# Editing a minibinder against a bacterial response regulator

The surface this binder covers spans two helices and the strand between them on a bacterial response regulator receiver protein. It mixes hydrophobic side chains with charged ones and a stretch of accessible backbone.

Target sequence: MEKKSILIIDDDPLTCTVIKNHLRNSMYTSTCLRKGTTASELLFRTPDDFSLIFLDRVLPDIDSSALLKSLKTHPTLRAIPVIMITANAEKSEKINAFQNGIYDLLMKPLDKKLLLLVIKRALEDSRNLVLC

The binder is a helical protein of 93 residues that meets this surface with helix 1, helix 5 and a loop.

Starting design: SPSEEQKKEFEEDIEVIEDQLNSEEVKENMPPEIVKDLRKALEYVKNKKYEDAMKLLKKLGEEFKKRGGEMEEGDGLFLRIYRHLVHLVKDLQ

Modelled complex:
């Protein structure tokens, strides 16, 4: 079985470093992209390449909610669990993200044990929600 | 019988769930009655009462689905903890 590949979409290089450090010695590989447009192009071109997506709530070039919606309407990409990451989110923003189909939302700073457990469960569920 | 590594991973997963249930985020965003039921399910798991845990979790999941698709405060935290508990029970079968 091939390693599970994770795409990280966040313009902050510290976030990429922290996540890669937490994944060190795990069964996962990861790719970091700093722009939503670049990530969208890669995902639509190679929709089978990634098993999980970390998506920062704030991106420099596009609306992350719009990117999320485009992924969840795609026949292949919609199956990829999306975990949103953010330093801060209001109640309405959290509700909106879950309504748009994220698997979970994690607040920065990212705790290693919680991060790994959420990745494990997201990959096991593969369909965003256990109840679905 | 589970390996020592598997037992340690199980105990660590319980610790993560318990920490989440005790967090200020859960206290502020999840109804106390739901938190109480999730704590009860966790106590069943800790005491190896897996049938009781699953029965309670199925009830909670059914109640969540009956609300429909309308999201409320704390629903994301409920789903996270619910999923972890369901998986802990299923992993032992």
């Amino acid at each position: 079985m091939e390693k599970k590949s994770i795409l990280i979409i966040d313009d902050d290089p510290l976030t990429c470093t922290v996540i890669k450090n937490h994944l060190r010695n795990s069964m996962y590989t990861s790719t970091c992209l700093r722009k939503g447009t670049t990530a969208s192009e890669l995902l639509f071109r190679t929709p089978d390449d990634f098993s999980l997506i970390f998506l920062d709530r704030v991106l420099p070039d596009i609306d992350s909610s719009a990117l999320l919606k485009s992924l969840k309407t795609h026949p292949t990409l919609r199956a990829i669990p999306v975990i949103m990451i953010t330093a801060n989110a209001e109640k309405s923003e959290k509700i909106n993200a879950f309504q748009n189909g994220i698997y979970d939302l994690l607040m920065k700073p990212l705790d290693k044990k919680l991060l790994l457990l959420v990745i494990k469960r997201a990959l096991e569920d593969s369909r965003n929600l256990v109840l679905c | 019988s589970p390996s020592e590594e598997q037992k340690k991973e199980f105990e660590e997963d319980i610790e993560v769930i318990e920490d989440q249930l005790n967090s200020e985020e859960v206290k502020e965003n999840m109804p106390p009655e739901i938190v109480k039921d999730l704590r009860k399910a966790l106590e069943y798991v800790k005491n190896k009462k897996y049938e009781d845990a699953m029965k309670l979790l199925k009830k909670l999941g059914e109640e969540f689905k009956k609300r429909g698709g309308e999201m409320e405060e704390g629903d994301g935290l409920f789903l996270r903890i619910y999923r972890h508990l369901v998986h802990l029970v299923k992993d032992l079968q």

Each step edits the baseline, meaning the best design so far. All structures and binding outcomes here are computed, and none is measured in a lab.

## Step 1: E73F and R83L

Problem: The binder's loop residue E73 forms a salt bridge with target K91, while R83 on helix 5 rests against target Y103 and hydrogen-bonds to its backbone. Could E73F with R83L give the binder a tighter hold?

Solution: No, the predicted hold is far looser. The variant cannot be placed reliably on the target. Both edits remove polar interactions, so either could be responsible.

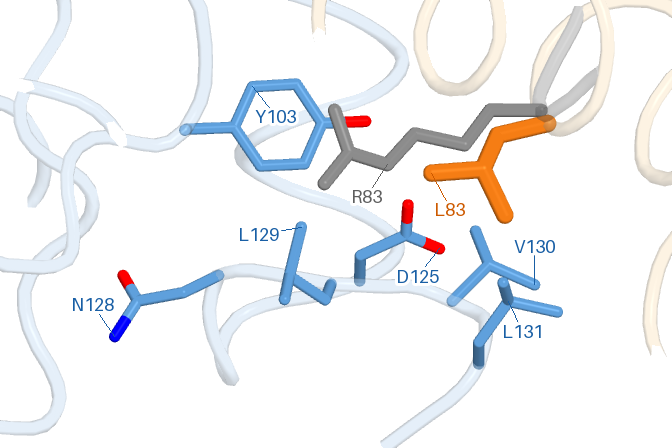
R83L overlaid on the baseline pose near target Y103 and D125, with the old side chain gray, the new one orange and target residues blue. Throughout, dashed lines are the polar contacts of just the one model drawn; the discussion ignores those that don't recur across predictions.

## Step 2: K90R

Problem: K90, on binder helix 5, makes no consistent contact with the target. Can the K90R variant out-bind the baseline?

Solution: No, it is predicted to tie, and the baseline stays. Arginine finds no lasting partner either, and with the charge preserved, the target probably sees little difference.

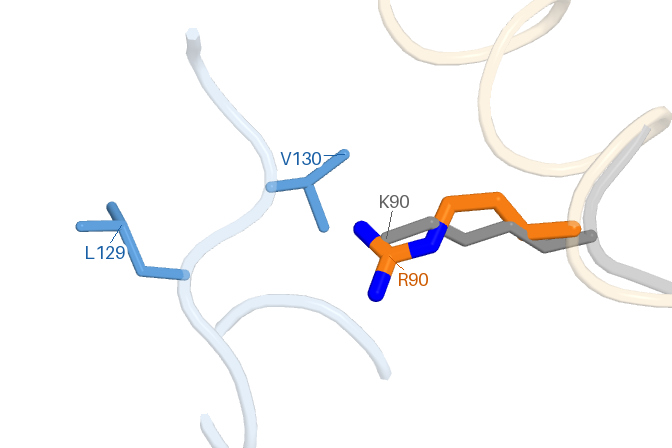
K90R, shown with target L129 and V130.

## Step 3: D13I and F64Q

Problem: D13, on binder helix 1, touches target L117 and forms salt bridges with K120 and R121. F64, on binder helix 4, has no regular target partner. What happens to binding if we go with D13I and F64Q?

Solution: Predicted binding is roughly unchanged, so neither edit is kept. I13 still touches L117 but loses the salt bridges, and Q64 stays out of contact. Hydrophobic packing may offset the lost charge pairing.

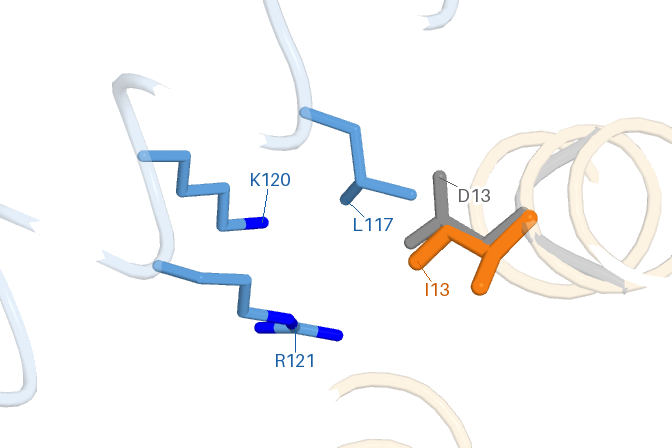
D13I beside target L117, K120 and R121.

## Step 4: R83F

Problem: The binder's R83 lies against target Y103 and donates a hydrogen bond to its backbone. What's the verdict on R83F?

Solution: Unfavorable, with far weaker predicted binding and no dependable bound structure. This single edit isolates position 83. Phenylalanine offers bulk, but its ring cannot make arginine's hydrogen bond, a likely cause of the loss.

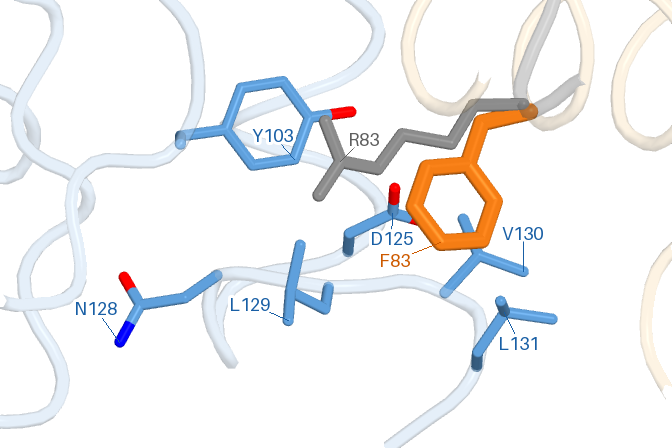
R83F overlaid on the baseline pose, with target Y103 and D125.

## Step 5: Y82H

Problem: Y82, on binder helix 5, has no persistent target contact. Could Y82H tighten the binder's hold?

Solution: Yes, the modelled hold is tighter, and Y82H joins the baseline. H82 makes no lasting contact itself, but its neighbor R83 gains another hydrogen bond to target Y103 and a salt bridge with target D125. The benefit may be indirect, with the smaller ring letting R83 settle differently.

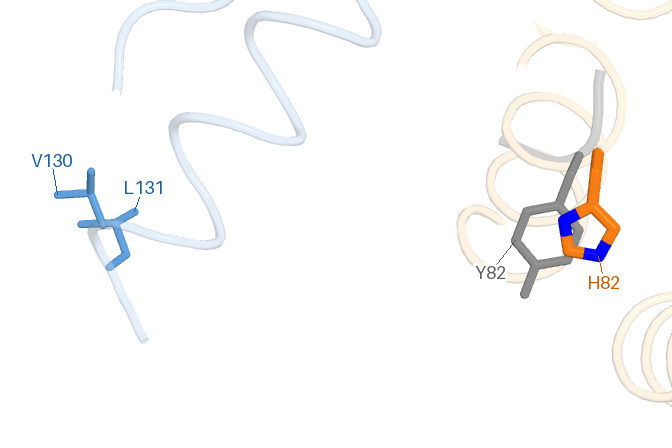
Y82H, shown with target V130 and L131.

## Step 6: D52E and H84F

Problem: D52, on binder helix 4, does not engage the target, while H84 on helix 5 sits against target L117, V118 and R121. Can a variant with D52E and H84F out-bind the baseline?

Solution: Yes, by a wide predicted margin, and both edits carry forward. F84 keeps those partners and adds target L114, while E52 remains out of contact. R83 loses the two interactions it has just gained. A nonpolar ring plausibly suits this hydrophobic patch better than histidine, though the paired edits leave the credit unsettled.

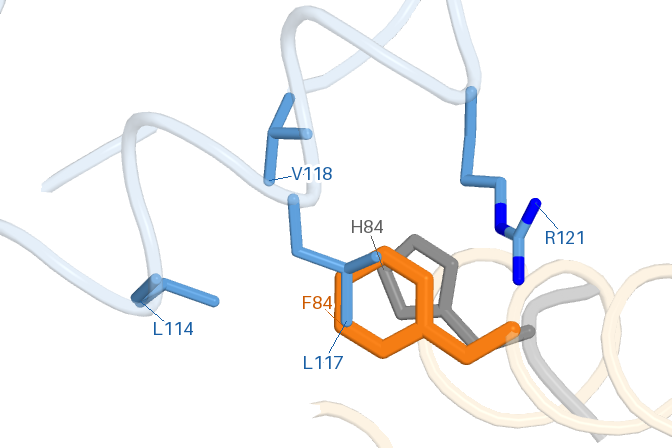
H84F among target L114, L117, V118 and R121.

## Step 7: E72Q and F84I

Problem: The binder's loop residue E72 only grazes target I95, whereas F84 contacts target L114, L117, V118 and R121. What happens to binding with E72Q and F84I?

Solution: Computed binding gets weaker, and the baseline stands. Q72 still grazes I95, but I84 retains only L117. Isoleucine branches close to the backbone and may fit the patch poorly, although E72Q could also contribute.

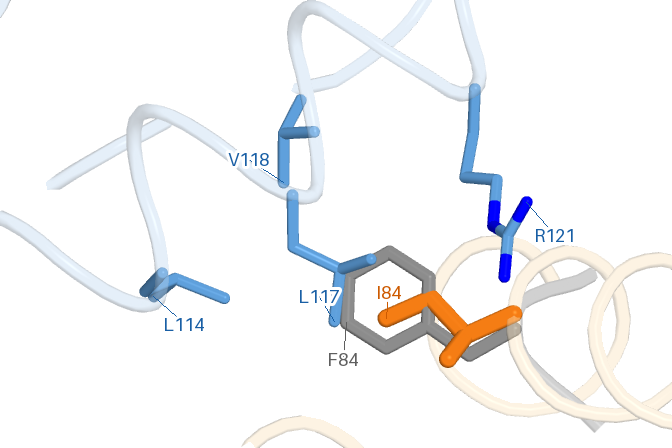
F84I with target L114, L117, V118 and R121.

## Step 8: V16P and E72N

Problem: V16, on binder helix 1, nestles against target K113, L114 and L117, and binder E72 brushes target I95. What's the verdict on V16P with E72N?

Solution: Unfavorable, with weaker predicted binding, so both are dropped. P16 touches only L117, while N72 still brushes I95. Proline lacks the backbone hydrogen that helices rely on, making it the likelier culprit, though it is not tested alone.

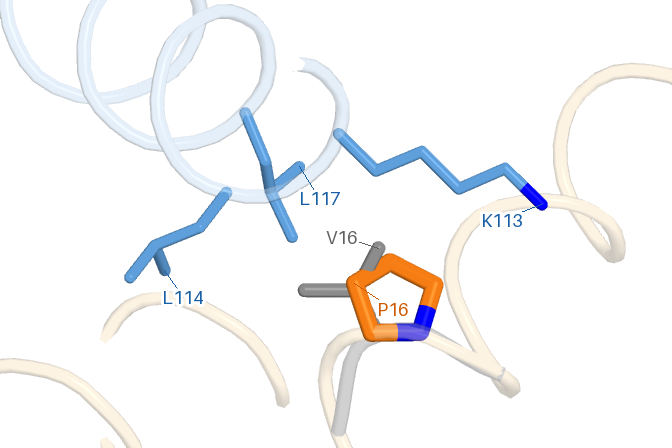
V16P beside target K113, L114 and L117.

## Step 9: F84L

Problem: The binder's F84 spans target L114, L117, V118 and R121. Could F84L give a tighter hold?

Solution: No, the predicted hold stays similar, and F84 remains. L84 touches only L117 and R121, and binder D13 loses its salt bridge with target K120. The contacts alone do not explain the tie. Leucine is hydrophobic and suits a helix better than isoleucine, which may be enough.

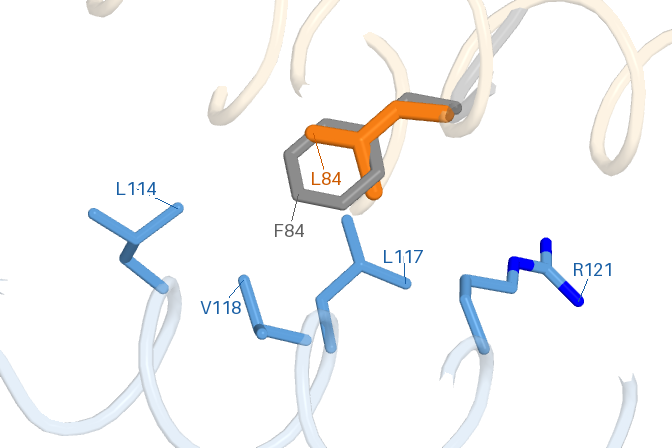
F84L facing target L114, L117, V118 and R121.

## Step 10: R83W

Problem: In the baseline, binder R83 still leans on target Y103 and bonds to its backbone. Can the R83W variant out-bind it?

Solution: No, it falls far short in the prediction, and its placement is uncertain. Tryptophan can donate a hydrogen bond, but its rigid, uncharged rings probably cannot reproduce arginine's geometry.

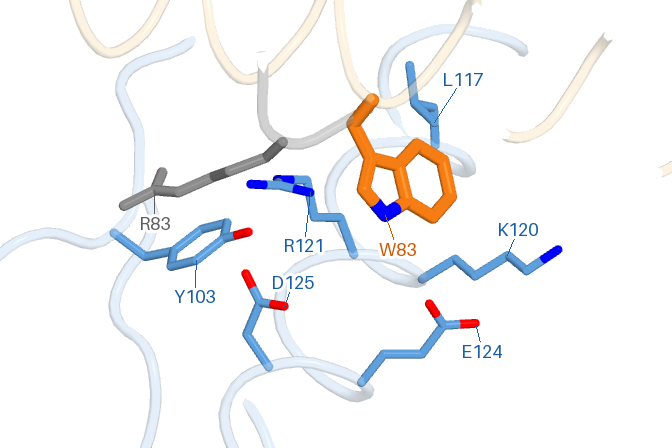
R83W with target residues including Y103, R121, E124 and D125.

## Step 11: R83E

Problem: Binder R83 presents a positively charged tip to the backbone of target Y103. What happens if we reverse the charge with R83E?

Solution: Predicted binding gets much weaker, leaving no trustworthy structure to inspect. Glutamate's carboxylate cannot donate the hydrogen bond, and the nearby target D125 may repel it.

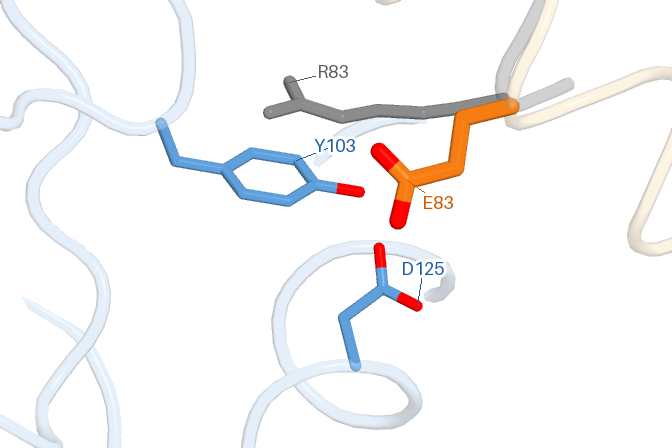
R83E overlaid on the baseline pose, beside target Y103 and D125.

## Step 12: E73S and R80H

Problem: Binder E73 now touches target K91 and pairs with K94. R80, on binder helix 5, forms a salt bridge with target D104 and a hydrogen bond to the backbone of L105. What's the verdict on E73S with R80H?

Solution: Strongly unfavorable, with much weaker computed binding and no reliable placement. Histidine is shorter than arginine and mostly neutral, so it probably cannot hold the target's strand in the same way. Serine also gives up a charge, and this step cannot separate the two.

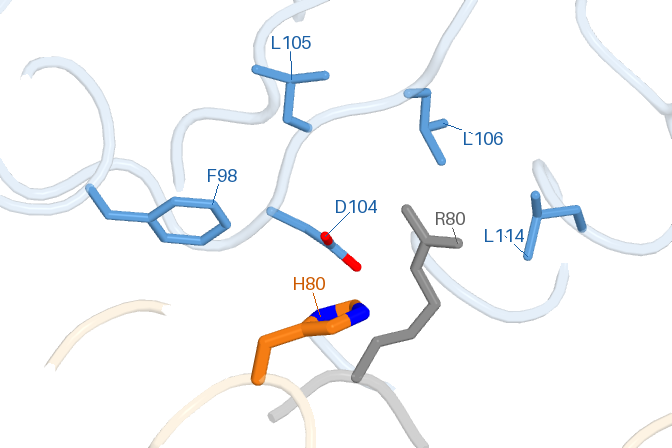
R80H near target D104, L105 and L106.

## Step 13: E72R and E73S

Problem: In the binder's loop, E72 skims target I95, while E73 touches target K91 and forms a salt bridge with K94. Could E72R with E73S tighten the hold?

Solution: No, the expected hold is similar, and neither is kept. R72 still skims I95, and S73 touches K91 without any salt bridge. That bridge therefore looks dispensable, which points to R80H as the trouble in step 12, unless E72R compensates here.

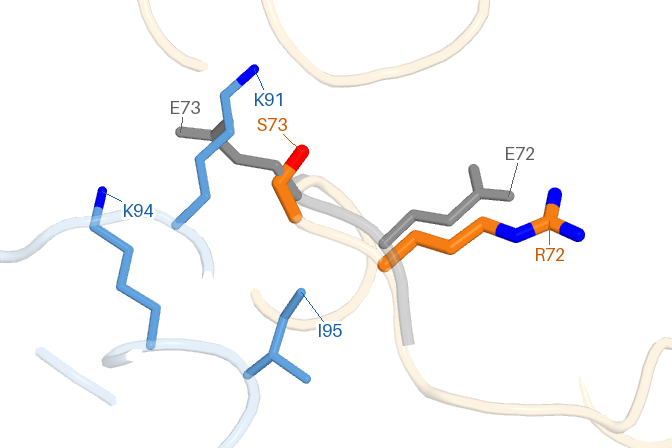
E73S and E72R with target K91, K94 and I95.

## Step 14: M71L

Problem: The binder's loop residue M71 lies against target I95 and F98. Can the M71L variant out-bind the baseline?

Solution: No, the prediction is a tie, so M71 stays. L71 keeps F98 and trades I95 for Q99. This patch seems to accept either hydrophobic side chain.

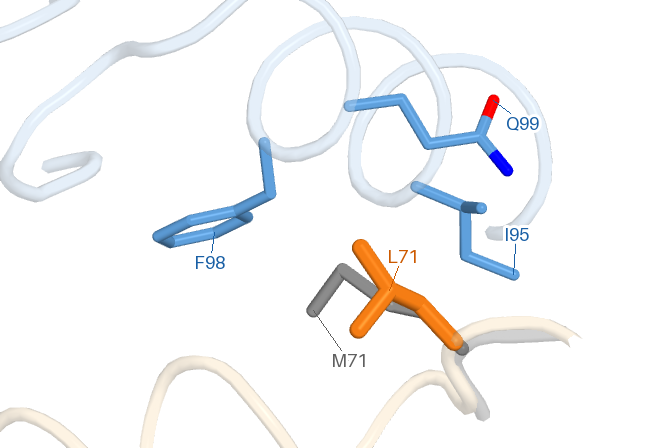
M71L beside target I95, F98 and Q99.

## Step 15: E73Q and R83V

Problem: Binder E73 meets target K91 and K94, and binder R83 bonds to the backbone of target Y103. What happens to binding if we go with E73Q and R83V?

Solution: It is predicted to weaken sharply, and the bound arrangement is unresolved. Valine has neither arginine's reach nor its hydrogen-bonding tip. The other edits at position 83 make R83V the likely cause, though E73Q is not ruled out.

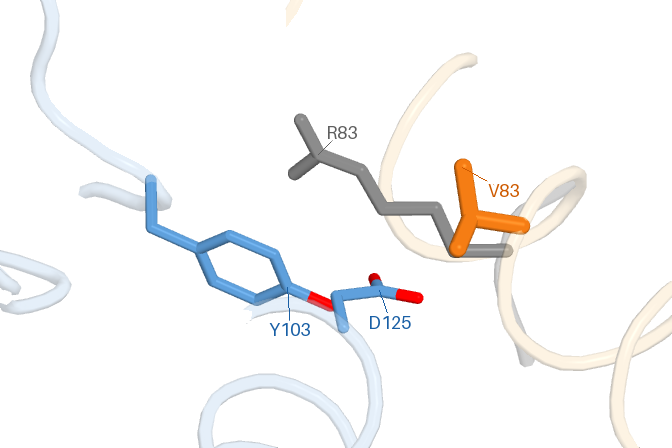
R83V overlaid on the baseline pose, near target Y103 and D125.

## Step 16: F10L

Problem: F10, on binder helix 1, makes no sustained contact with the target. What's the verdict on F10L?

Solution: Neutral, with predicted binding about the same, so F10 stays. L10 is also out of contact. Elsewhere, binder M71 picks up target Q99 and binder H87 loses its packing against target D125, shifts that may cancel.

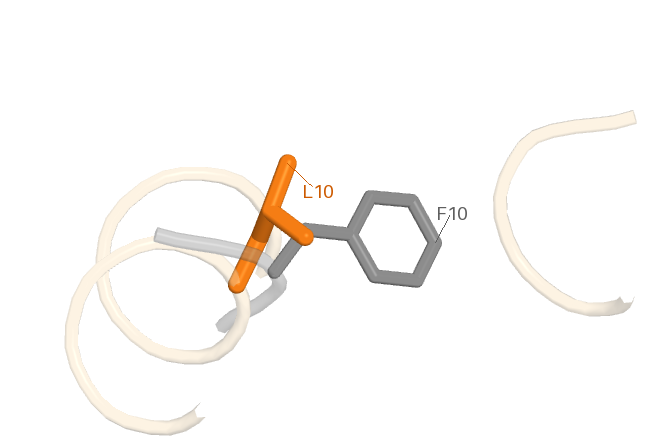
F10L, with no target residue close enough to be drawn.

## Step 17: E73D

Problem: Binder E73 rests against target K91 and forms a salt bridge with K94. Could the shorter acid of E73D give a tighter hold?

Solution: No, the modelled hold stays similar, and the baseline is unchanged. D73 still touches K91 and moves its salt bridge there. With two flexible lysines nearby, either acid can apparently find a partner.

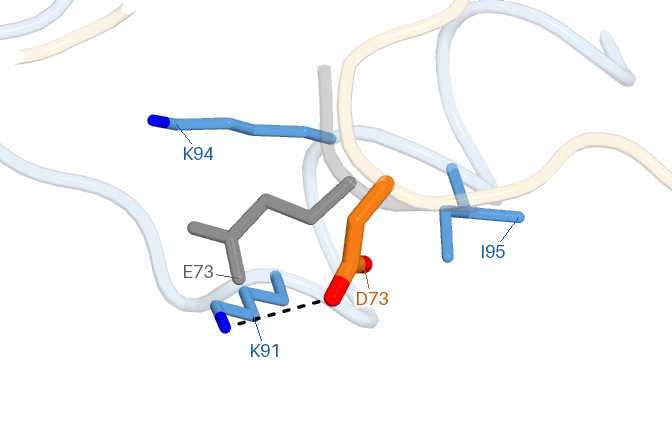
E73D with target K91, K94 and I95.

## The design with D52E, Y82H and H84F

The best design overall comes from step 6. It is predicted to bind far better than the start, and its interface is modelled with confidence.

Final design: SPSEEQKKEFEEDIEVIEDQLNSEEVKENMPPEIVKDLRKALEYVKNKKYEEAMKLLKKLGEEFKKRGGEMEEGDGLFLRIHRFLVHLVKDLQ

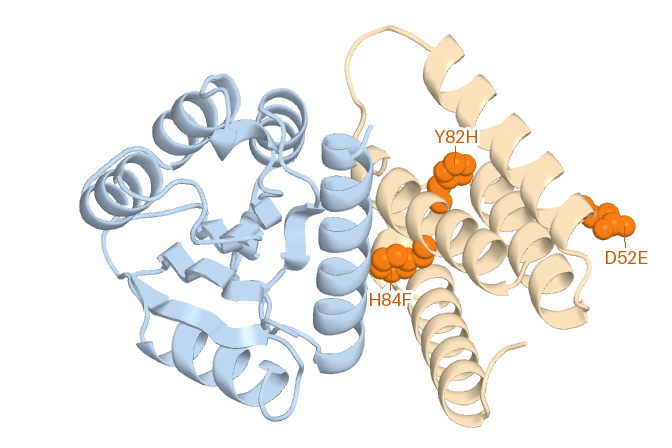
The whole final complex, with the target pale blue, the binder pale orange and the side chains changed by D52E, Y82H and H84F as orange spheres.

## What this target wants from a binder

The predictions favor an interface carried by binder helix 5. The clearest preference is for arginine at position 83, reaching the backbone of target Y103. Arginine also looks valuable at 80, against target D104 and L105, though that inference rests on paired edits. At 84, phenylalanine or leucine appears to suit the hydrophobic patch around target L117. Histidine is favored over tyrosine at 82, apparently indirectly.

Elsewhere on the binder, valine at 16 covers the same patch from helix 1, and methionine or leucine at 71 serves against target F98. The salt bridges from binder positions 13 and 73 seem replaceable.

Above all, the predictions argue against replacing R83, whether with an aliphatic, aromatic or acidic side chain. More tentatively, they disfavor histidine at 80, isoleucine at 84 and proline at 16.